The starting design was an 86-residue helical minibinder against a SEC7 domain-containing protein from Gossypium (cotton). Every structure and outcome described here came from computational prediction and might not match real binding.

Target sequence: MELSLIKGGSLFNRKPSKGIEFLINTKKVGNSLEEVAAFLKNNTAGLSETVIGDYLGEREEFALRVMHTYVDSFNFKSMDFGEAIRFFLRGFRLPGEHRK

Starting design: MFEREIRRLLEAIERLLENIAERDPKYKKELKELRKMIKELYRKGRVGFIFVFAYAVLKIVRKYRKNNREEAEELLRRLDRIRRRR

Predicted complex (target, then binder):
């Protein structure tokens, strides 16, 4: 793992908006909503799940749009009600919940 | 107060889920699971995940019936107002 990605992940866990800014500025994460949302969703940099939630809940406009993109990436639009509920329940993790 | 507004929003979402389960029992298990998650998220005080959860659930619920779409849209607007007051 590159030093910049490790440093960015560590900074994110302390100050999430600063971590995102650093990762974008060092080109480890793309600057689009989709790329930032995917980065958080895939969590390849040792990001705290608690802090991911804190970031997605920030009142800042960019973070708000990232949250919408994060959720919309589940692609509920192509599903009926039953499919969407089941898909969400299988994919959504509460903080501290281990992966099955 | 911000905490009270969050609690009221989650209660409104719970009532909406309960009404759907009552109308359509085949979803009762799934909707009960969502209600459990609401209580757990509120108990843990993870405000950011509360916003993510509420947004996702309301986007799903709006698909159920036309009347649910209107109510879900209203709750989505309320969610946005609560977030902006932080």
């Amino acid at each position: 793992m590159e030093l910049s990605l490790i440093k960015g992940g560590s900074l994110f866990n302390r100050k999430p908006s600063k971590g995102i800014e650093f990762l974008i500025n060092t080109k480890k994460v793309g600057n689009s909503l989709e790329e930032v949302a995917a980065f958080l969703k895939n969590n390849t940099a040792g990001l705290s799940e608690t802090v991911i939630g804190d970031y997605l809940g920030e009142r800042e406009e960019f973070a708000l749009r990232v949250m919408h993109t994060y959720v919309d990436s589940f692609n509920f639009k192509s599903m009926d009600f039953g499919e969407a509920i089941r898909f969400f329940l299988r994919g959504f993790r509460l903080p501290g919940e281990h992966r099955k | 107060m911000f905490e009270r507004e969050i609690r009221r929003l989650l209660e409104a979402i719970e009532r909406l889920l309960e009404n759907i389960a009552e109308r359509d029992p085949k979803y009762k298990k799934e909707l009960k699971e969502l209600r459990k998650m609401i209580k757990e998220l509120y108990r843990k005080g993870r405000v950011g995940f509360i916003f993510v959860f509420a947004y996702a659930v309301l986007k799903i619920v709006r698909k159920y019936r036309k009347n649910n779409r209107e109510e879900a849209e209203e709750l989505l607007r309320r969610l946005d107002r609560i977030r902006r007051r932080r």

The binder lay across a largely helical, hydrophobic face of the target. Its third helix ran through the middle, with Phe49, Val52, Phe53, Tyr55, Ala56 and Ile60 facing target residues that included Leu56, Val71, Phe76, Phe88 and Phe92. Its second helix followed target Ile85, Leu89 and Leu94. At one end, binder Ile20, Tyr27 and Tyr64 gathered around target Phe81, while two arginines near the binder's C-terminus reached the target backbone around Gly57. This design was the first parent sequence, and each mutant was made from, and compared with, the best sequence so far.

The first mutant carried Phe51 to Gln and Tyr64 to Gln, and its affinity was predicted to fall. Phe51 had rested against target Gly57, and its replacement made a hydrogen bond to that residue's backbone. Gln64 kept the tyrosine's contact with target Phe81 and added hydrogen bonds to the backbone of target Phe76 and Met79. The new polar contacts apparently did not make up for the loss of aromatic surface, though this mutant could not show which position was responsible.

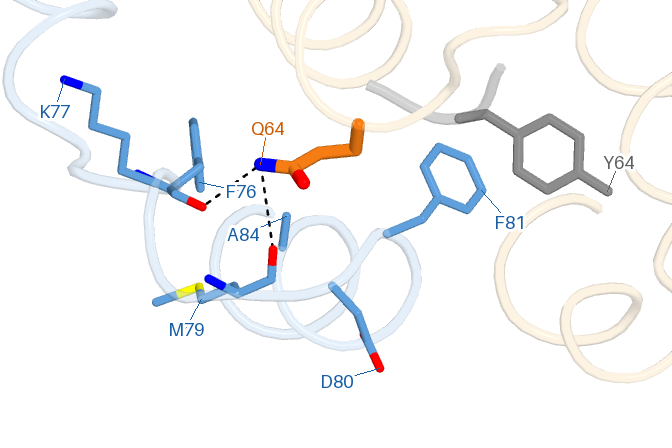
Tyr64 to Gln near target Phe76, Met79 and Phe81, with the old binder laid onto the new pose, the old side chain in gray, the new one in orange and target residues in blue. Each close-up shows one of several predicted models, with close polar atoms joined by dashes; the text follows the consensus of the predictions, so the two can differ.

For Gly48 to Lys, the model suggested that affinity stayed about where it was. The glycine, early in the binder's third helix, had only grazed target Gly53 and Gly57. The lysine lay against target Asp54 and Gly57 but formed no salt bridge with the aspartate. There seemed to be room for a long, flexible side chain here, with little reward for it, and the parent sequence was kept.

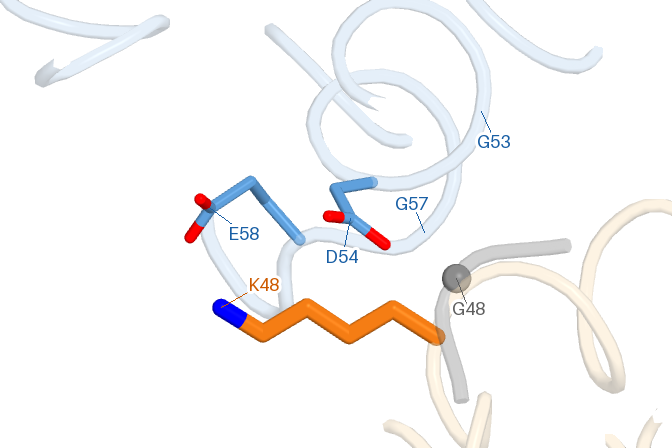
Gly48 to Lys beside target Gly53, Asp54 and Gly57.

Ile60 to Asp greatly weakened predicted binding. The isoleucine had sat in a hydrophobic pocket formed by target Phe76, Phe81, Ala84, Ile85 and Phe88, and the aspartate reached only Phe76. A carboxylate must give up water to enter such a pocket and finds no compensating charge there, which, together with the lost packing, probably explained the size of the drop.

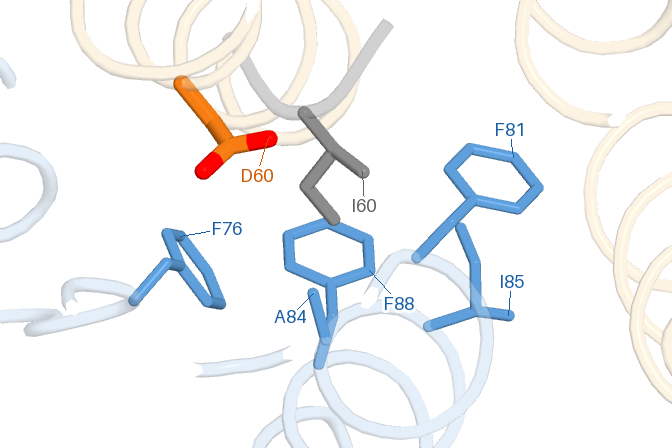
Ile60 to Asp among target Phe76, Phe81, Ala84, Ile85 and Phe88.

Glu40 to Asp yielded a binder expected to hold the target about as firmly as the parent sequence. The glutamate, on the second helix, had leaned on target Leu94, whereas the shorter aspartate made no consistent contact. Binder Lys44 also lost its hydrogen bond to the backbone of target Pro95. Both contacts looked dispensable, but the mutation offered no advantage and was not retained.

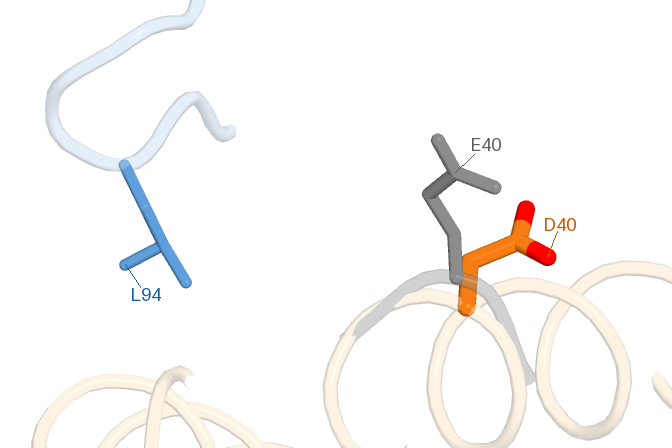
Glu40 to Asp near target Leu94.

The predicted result for Leu41 to Asp was a loss of affinity. Like its neighbour Glu40, Leu41 had touched target Leu94, and again an aspartate failed to keep the contact. This time, however, a nonpolar side chain had been exchanged for a charged one. The contrast suggested that position 41 supplied useful hydrophobic cover for the target's loop, while position 40 was more peripheral.

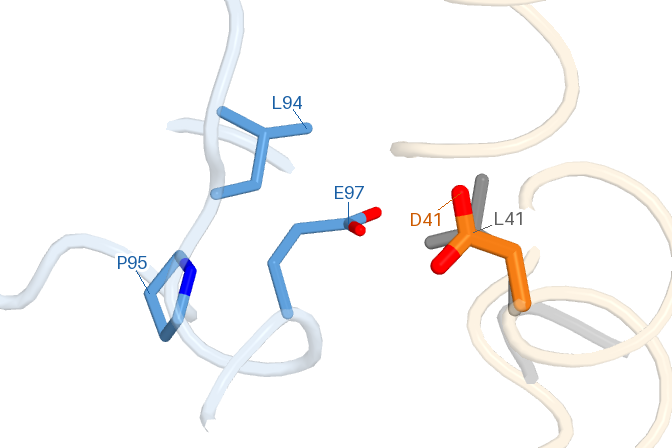
Leu41 to Asp near target Leu94, Pro95 and Glu97.

With Arg86 to Tyr at the binder's C-terminus, affinity was predicted to hold steady. The arginine had hydrogen-bonded to the backbone of target Gly57 and lain against target Arg59, and the tyrosine only brushed those residues. Chain ends are often mobile and well solvated, which may be why the hydrogen bond was not missed. The parent sequence stayed as it was.

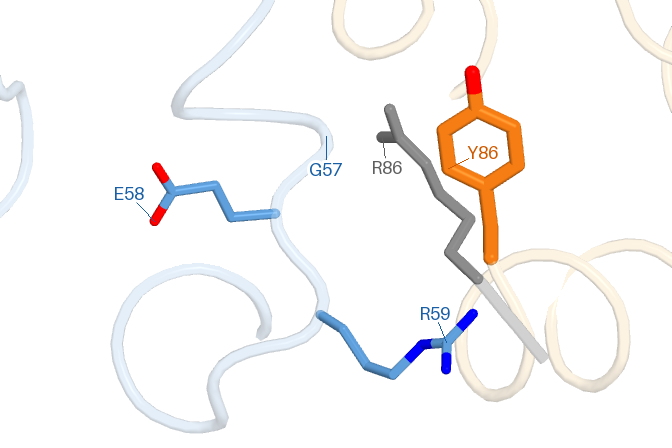
Binder Arg86 to Tyr beside target Gly57, Glu58 and Arg59.

For Gly48 to Phe combined with Tyr64 to His, the model indicated lower affinity than before. Phe48 settled against target Gly53 and Gly57. His64 touched target Asp80 and Phe81 and hydrogen-bonded to the backbone of target Phe76 and Met79, while binder Lys63 lost its bonds to those same residues. The histidine had therefore taken over existing hydrogen bonds. The contacts did not clearly explain the decline, and neither mutation could be singled out.

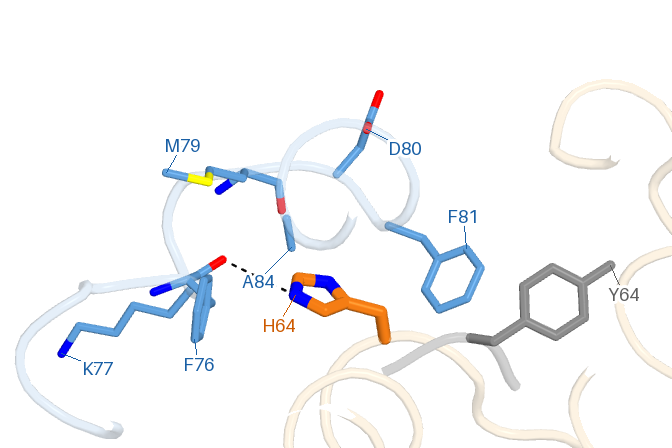
Tyr64 to His near target Phe76, Met79, Asp80 and Phe81, with the old binder laid onto the new pose.

Arg83 to Tyr, in the binder's fourth helix, had no clear effect on computed binding and was set aside. The arginine had hydrogen-bonded to the backbone of target Leu56 and Glu58 and rested against target Gly57 and Leu64. The tyrosine preserved those packing contacts and the bond to Glu58. A large side chain with a hydrogen-bond donor at its tip seemed sufficient, with or without a positive charge.

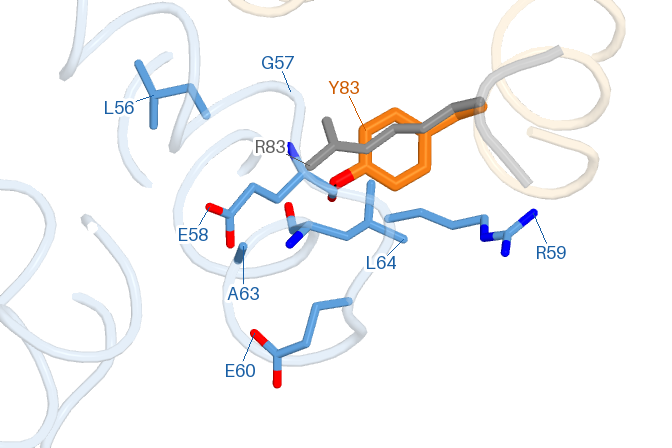
Arg83 to Tyr beside target Leu56, Gly57, Glu58 and Leu64.

Gly48 to Pro together with Phe49 to Asn gave a binder predicted to grip the target less firmly. Pro48 touched target Asp54. Phe49 had spread across target Glu49, Thr50, Gly53, Phe92 and Pro95, whereas the asparagine offered only a hydrogen bond to the Pro95 backbone. Losing that broad aromatic contact was a plausible cause, but proline also restricts the backbone and removes its amide hydrogen, so either mutation could have contributed.

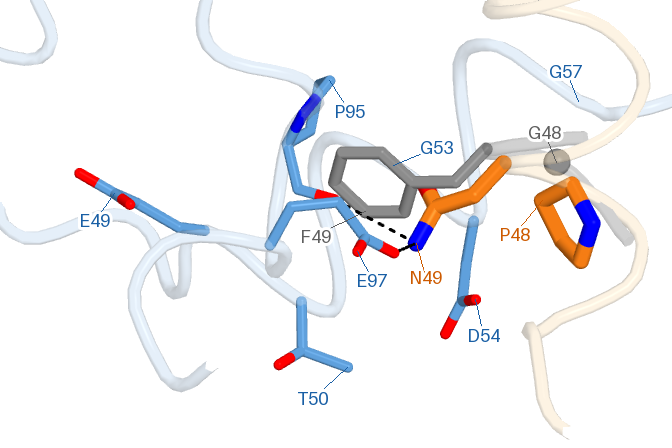
Gly48 to Pro and Phe49 to Asn near target Thr50, Gly53, Asp54 and Pro95.

For Tyr64 to Gln alone, the prediction was essentially no change in binding, and the parent sequence was kept. The glutamine stayed against target Phe81, touched target Asp80 and took over binder Lys63's hydrogen bonds to the backbone of target Phe76 and Met79. Since this exchange was tolerated, the decline in the first mutant pointed to Phe51 to Gln, or to the pairing of the two. A ring lying over target Gly57 may have been worth more than a hydrogen bond to it.

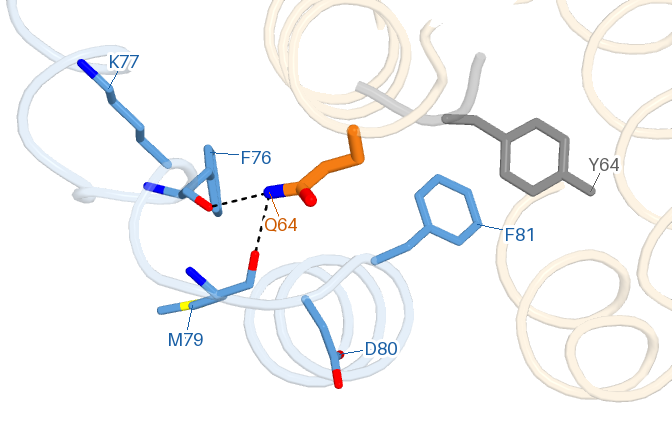
Tyr64 to Gln near target Phe76, Met79, Asp80 and Phe81, with the old binder laid onto the new pose.

When the binder carried Glu40 to Ser and Ile60 to Asp, its affinity was expected to fall sharply. Ser40 lost touch with target Leu94, and Asp60 met only Phe81 in the target pocket. The pose shifted, taking binder Ile20 off target Phe81 and bringing binder Glu30 near the like charge of target Asp80. Asp60 had already produced a large predicted loss alone, so it was probably the main cause.

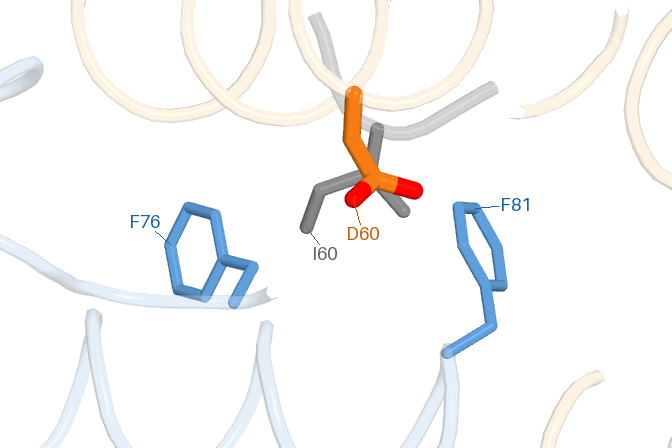
Ile60 to Asp near target Phe76 and Phe81, with the old binder laid onto the new pose.

For Ile20 to Lys with Tyr27 to Phe, the model left affinity roughly unchanged. Lys20, on the first helix, still touched target Phe81, presumably through the hydrocarbon part of its side chain. Phe27, in the following loop, kept the tyrosine's contacts with target Phe81 and Gly82. This edge of the interface appeared to tolerate the pair, but neither mutation was carried forward.

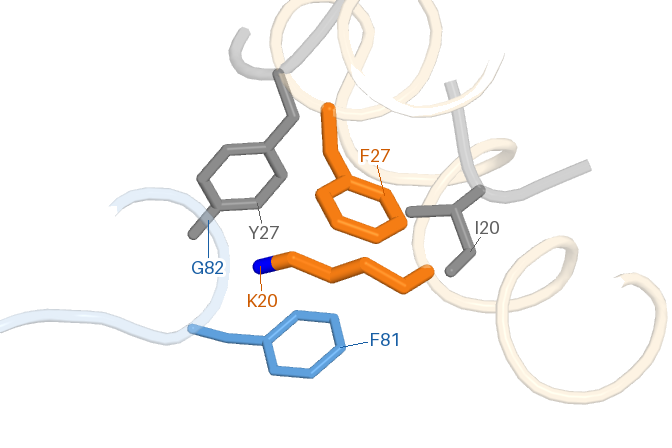
Ile20 to Lys and Tyr27 to Phe around target Phe81 and Gly82.

Arg46 to Ile improved predicted binding. In the loop before the third helix, the arginine had lain against target Thr50 and Pro95. The isoleucine kept both contacts and also reached target Gly53, while nearby binder Leu41 gained target Phe92. The arginine had formed no salt bridge, so a compact hydrophobic side chain probably covered this uncharged patch at a lower cost in desolvation and flexibility. This mutant became the parent sequence.

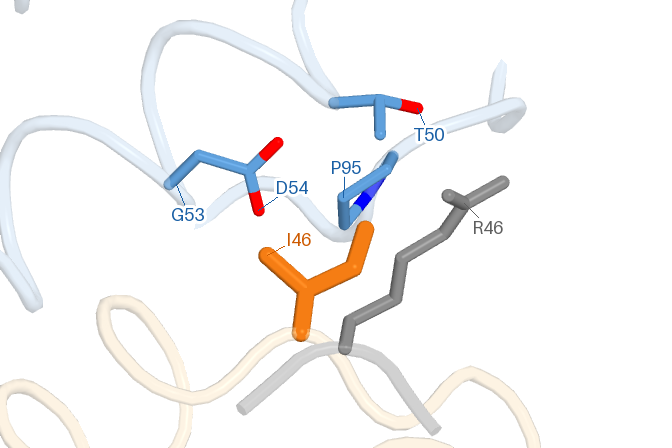
Arg46 to Ile beside target Thr50, Gly53 and Pro95.

Lys59 to Met produced a binder expected to hold the target less tightly than the new parent sequence. In that parent, Lys59 on the third helix formed a salt bridge with target Asp72. Methionine, similar in length but uncharged, found no lasting contact. The position seemed to benefit from a long, positively charged side chain near the aspartate.

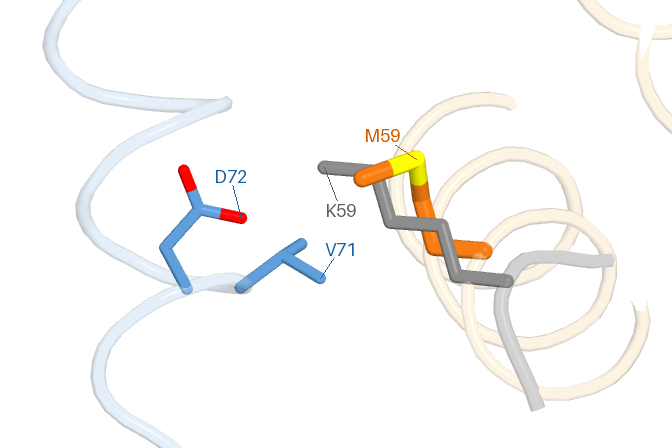
Lys59 to Met near target Val71 and Asp72.

The computed verdict on Val52 to Thr with binder Arg86 to Lys was a loss. Val52 now sat among target Met67, Tyr70, Val71 and Phe92. Threonine has nearly the same shape, but it lost Val71 and placed a hydroxyl in nonpolar surroundings. Lys86 only skimmed target Arg59, where the arginine had rested. Because the terminus had earlier tolerated tyrosine, Thr52 was the likelier cause, although it was not tested alone.

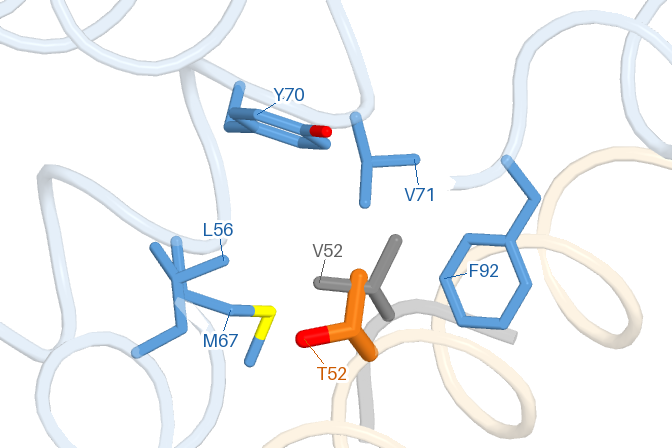
Val52 to Thr among target Leu56, Met67, Tyr70, Val71 and Phe92.

With Glu30 to Trp and Val52 to Leu, affinity was predicted to drop steeply. Glu30, on the second helix, had touched target Ile85 and formed a salt bridge with target Arg86. The tryptophan lay against target Phe81 and Arg86 but could not pair charges. Leu52, like the threonine, lost target Val71, and the main-chain hydrogen bond between binder Gly48 and target Gly53 disappeared. The larger side chains may have disturbed the fit, but their effects could not be separated.

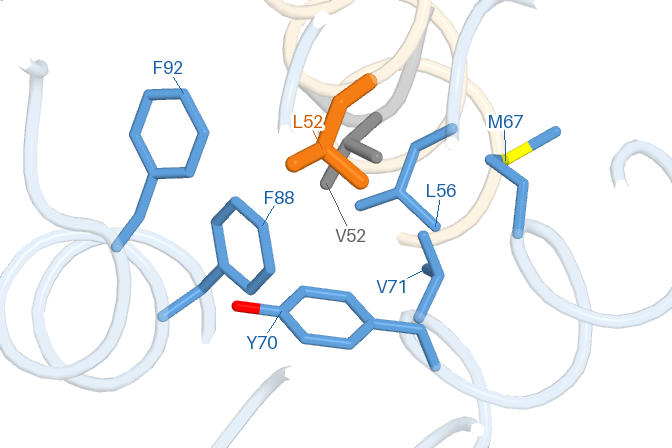
Val52 to Leu among target Met67, Tyr70, Val71, Phe88 and Phe92.

For Glu30 to Gly with Phe53 to Ile, the model pointed to lower affinity. Glycine gave up the salt bridge to target Arg86, hardly reached target Ile85, and is generally a poor helix former. Ile53 still met target Phe88 and Phe92, though with a smaller side chain than phenylalanine. Farther along the second helix, binder Met37 and Glu40 lost target Leu94. Either mutation could have loosened this side of the interface.

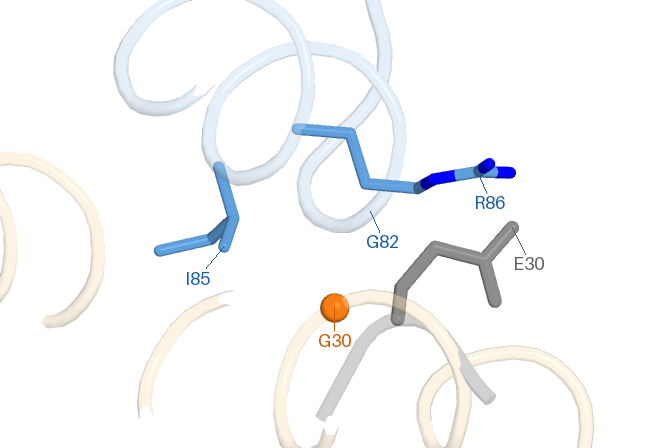
Glu30 to Gly near target Gly82, Ile85 and Arg86.

Ala56 to Ile together with Tyr64 to Phe strengthened predicted binding. The alanine, in the middle of the third helix, had touched only target Phe88, whereas the isoleucine also reached target Val71, Phe74 and Phe76, apparently filling spare hydrophobic space. In the parent sequence, Tyr64 had hydrogen-bonded to the backbone of target Phe76 and Met79. Phe64 gave up those bonds but kept its packing against target Met79, Asp80, Phe81 and Ala84, and added Phe76. Fuller nonpolar contact was a reasonable explanation, though neither mutation could be credited alone. Both joined Ile46 in the parent sequence.

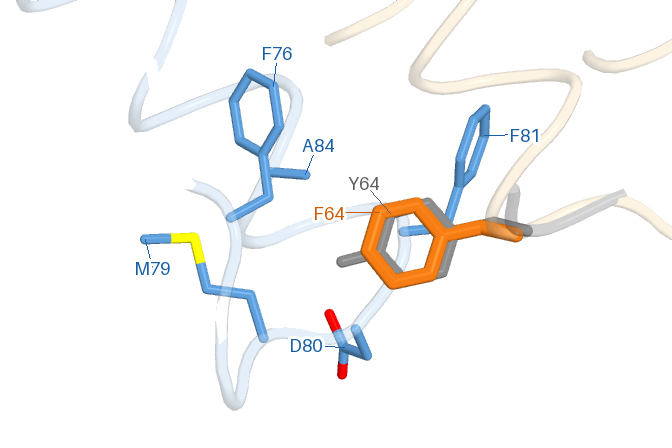
Tyr64 to Phe among target Phe76, Met79, Asp80, Phe81 and Ala84.

Lys59 to His yielded a binder predicted to grip the target far less firmly. In this parent sequence the lysine lay against target Val71, without the earlier salt bridge, and the histidine scarcely reached the valine. So small a contact change did not explain so large a loss. Both replacements for Lys59 lacked its dependable positive charge, so attraction to nearby target Asp72 may still have mattered.

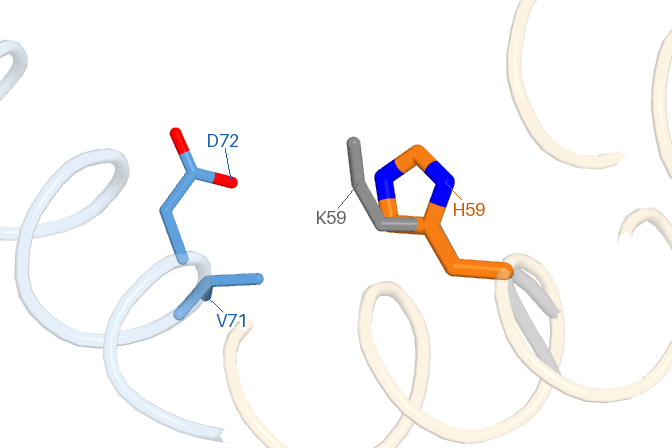
Lys59 to His near target Val71 and Asp72.

The best design overall carried Arg46 to Ile, Ala56 to Ile and Tyr64 to Phe. It was predicted to bind far better than the starting design, with a confidently modelled interface.

Final design: MFEREIRRLLEAIERLLENIAERDPKYKKELKELRKMIKELYRKGIVGFIFVFAYIVLKIVRKFRKNNREEAEELLRRLDRIRRRR

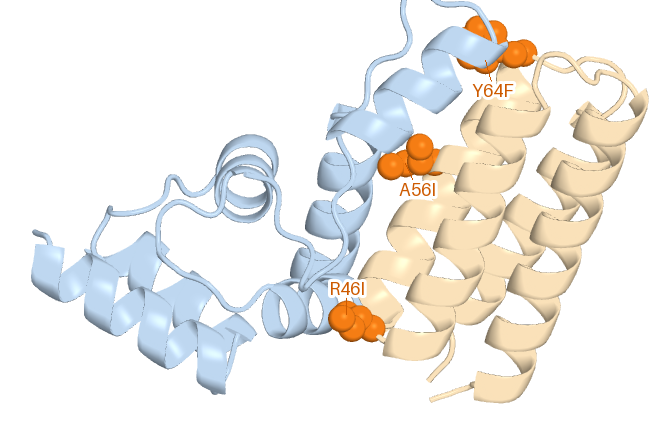
The final complex, with the target in pale blue, the binder in pale orange and the side chains that differ from the start as orange spheres.

Taken together, the predictions favored a well-fitted hydrophobic face on the binder's third helix. The clearest requirement was a nonpolar residue such as Ile60 against target Phe76, Phe81 and Ala84. Beside it, Ile56 and Phe64 were favored as a pair. Near target Pro95, isoleucine was preferred at binder position 46, and Leu41 was worth keeping against target Phe92 and Leu94. Combined mutations gave weaker support for aromatic rings at binder positions 49, 51 and 53, valine at 52, and Glu30 opposite target Arg86. Lysine was preferred at position 59, beside target Val71 and Asp72.

Binder positions 20, 27, 40, 83 and 86 tolerated some change, as did 48 with lysine and 64 with glutamine, but without predicted benefit. The predictions argued against placing aspartate in the hydrophobic contacts at 41 and 60, replacing Lys59 with methionine or histidine, and counting on a new backbone hydrogen bond to repay lost aromatic packing.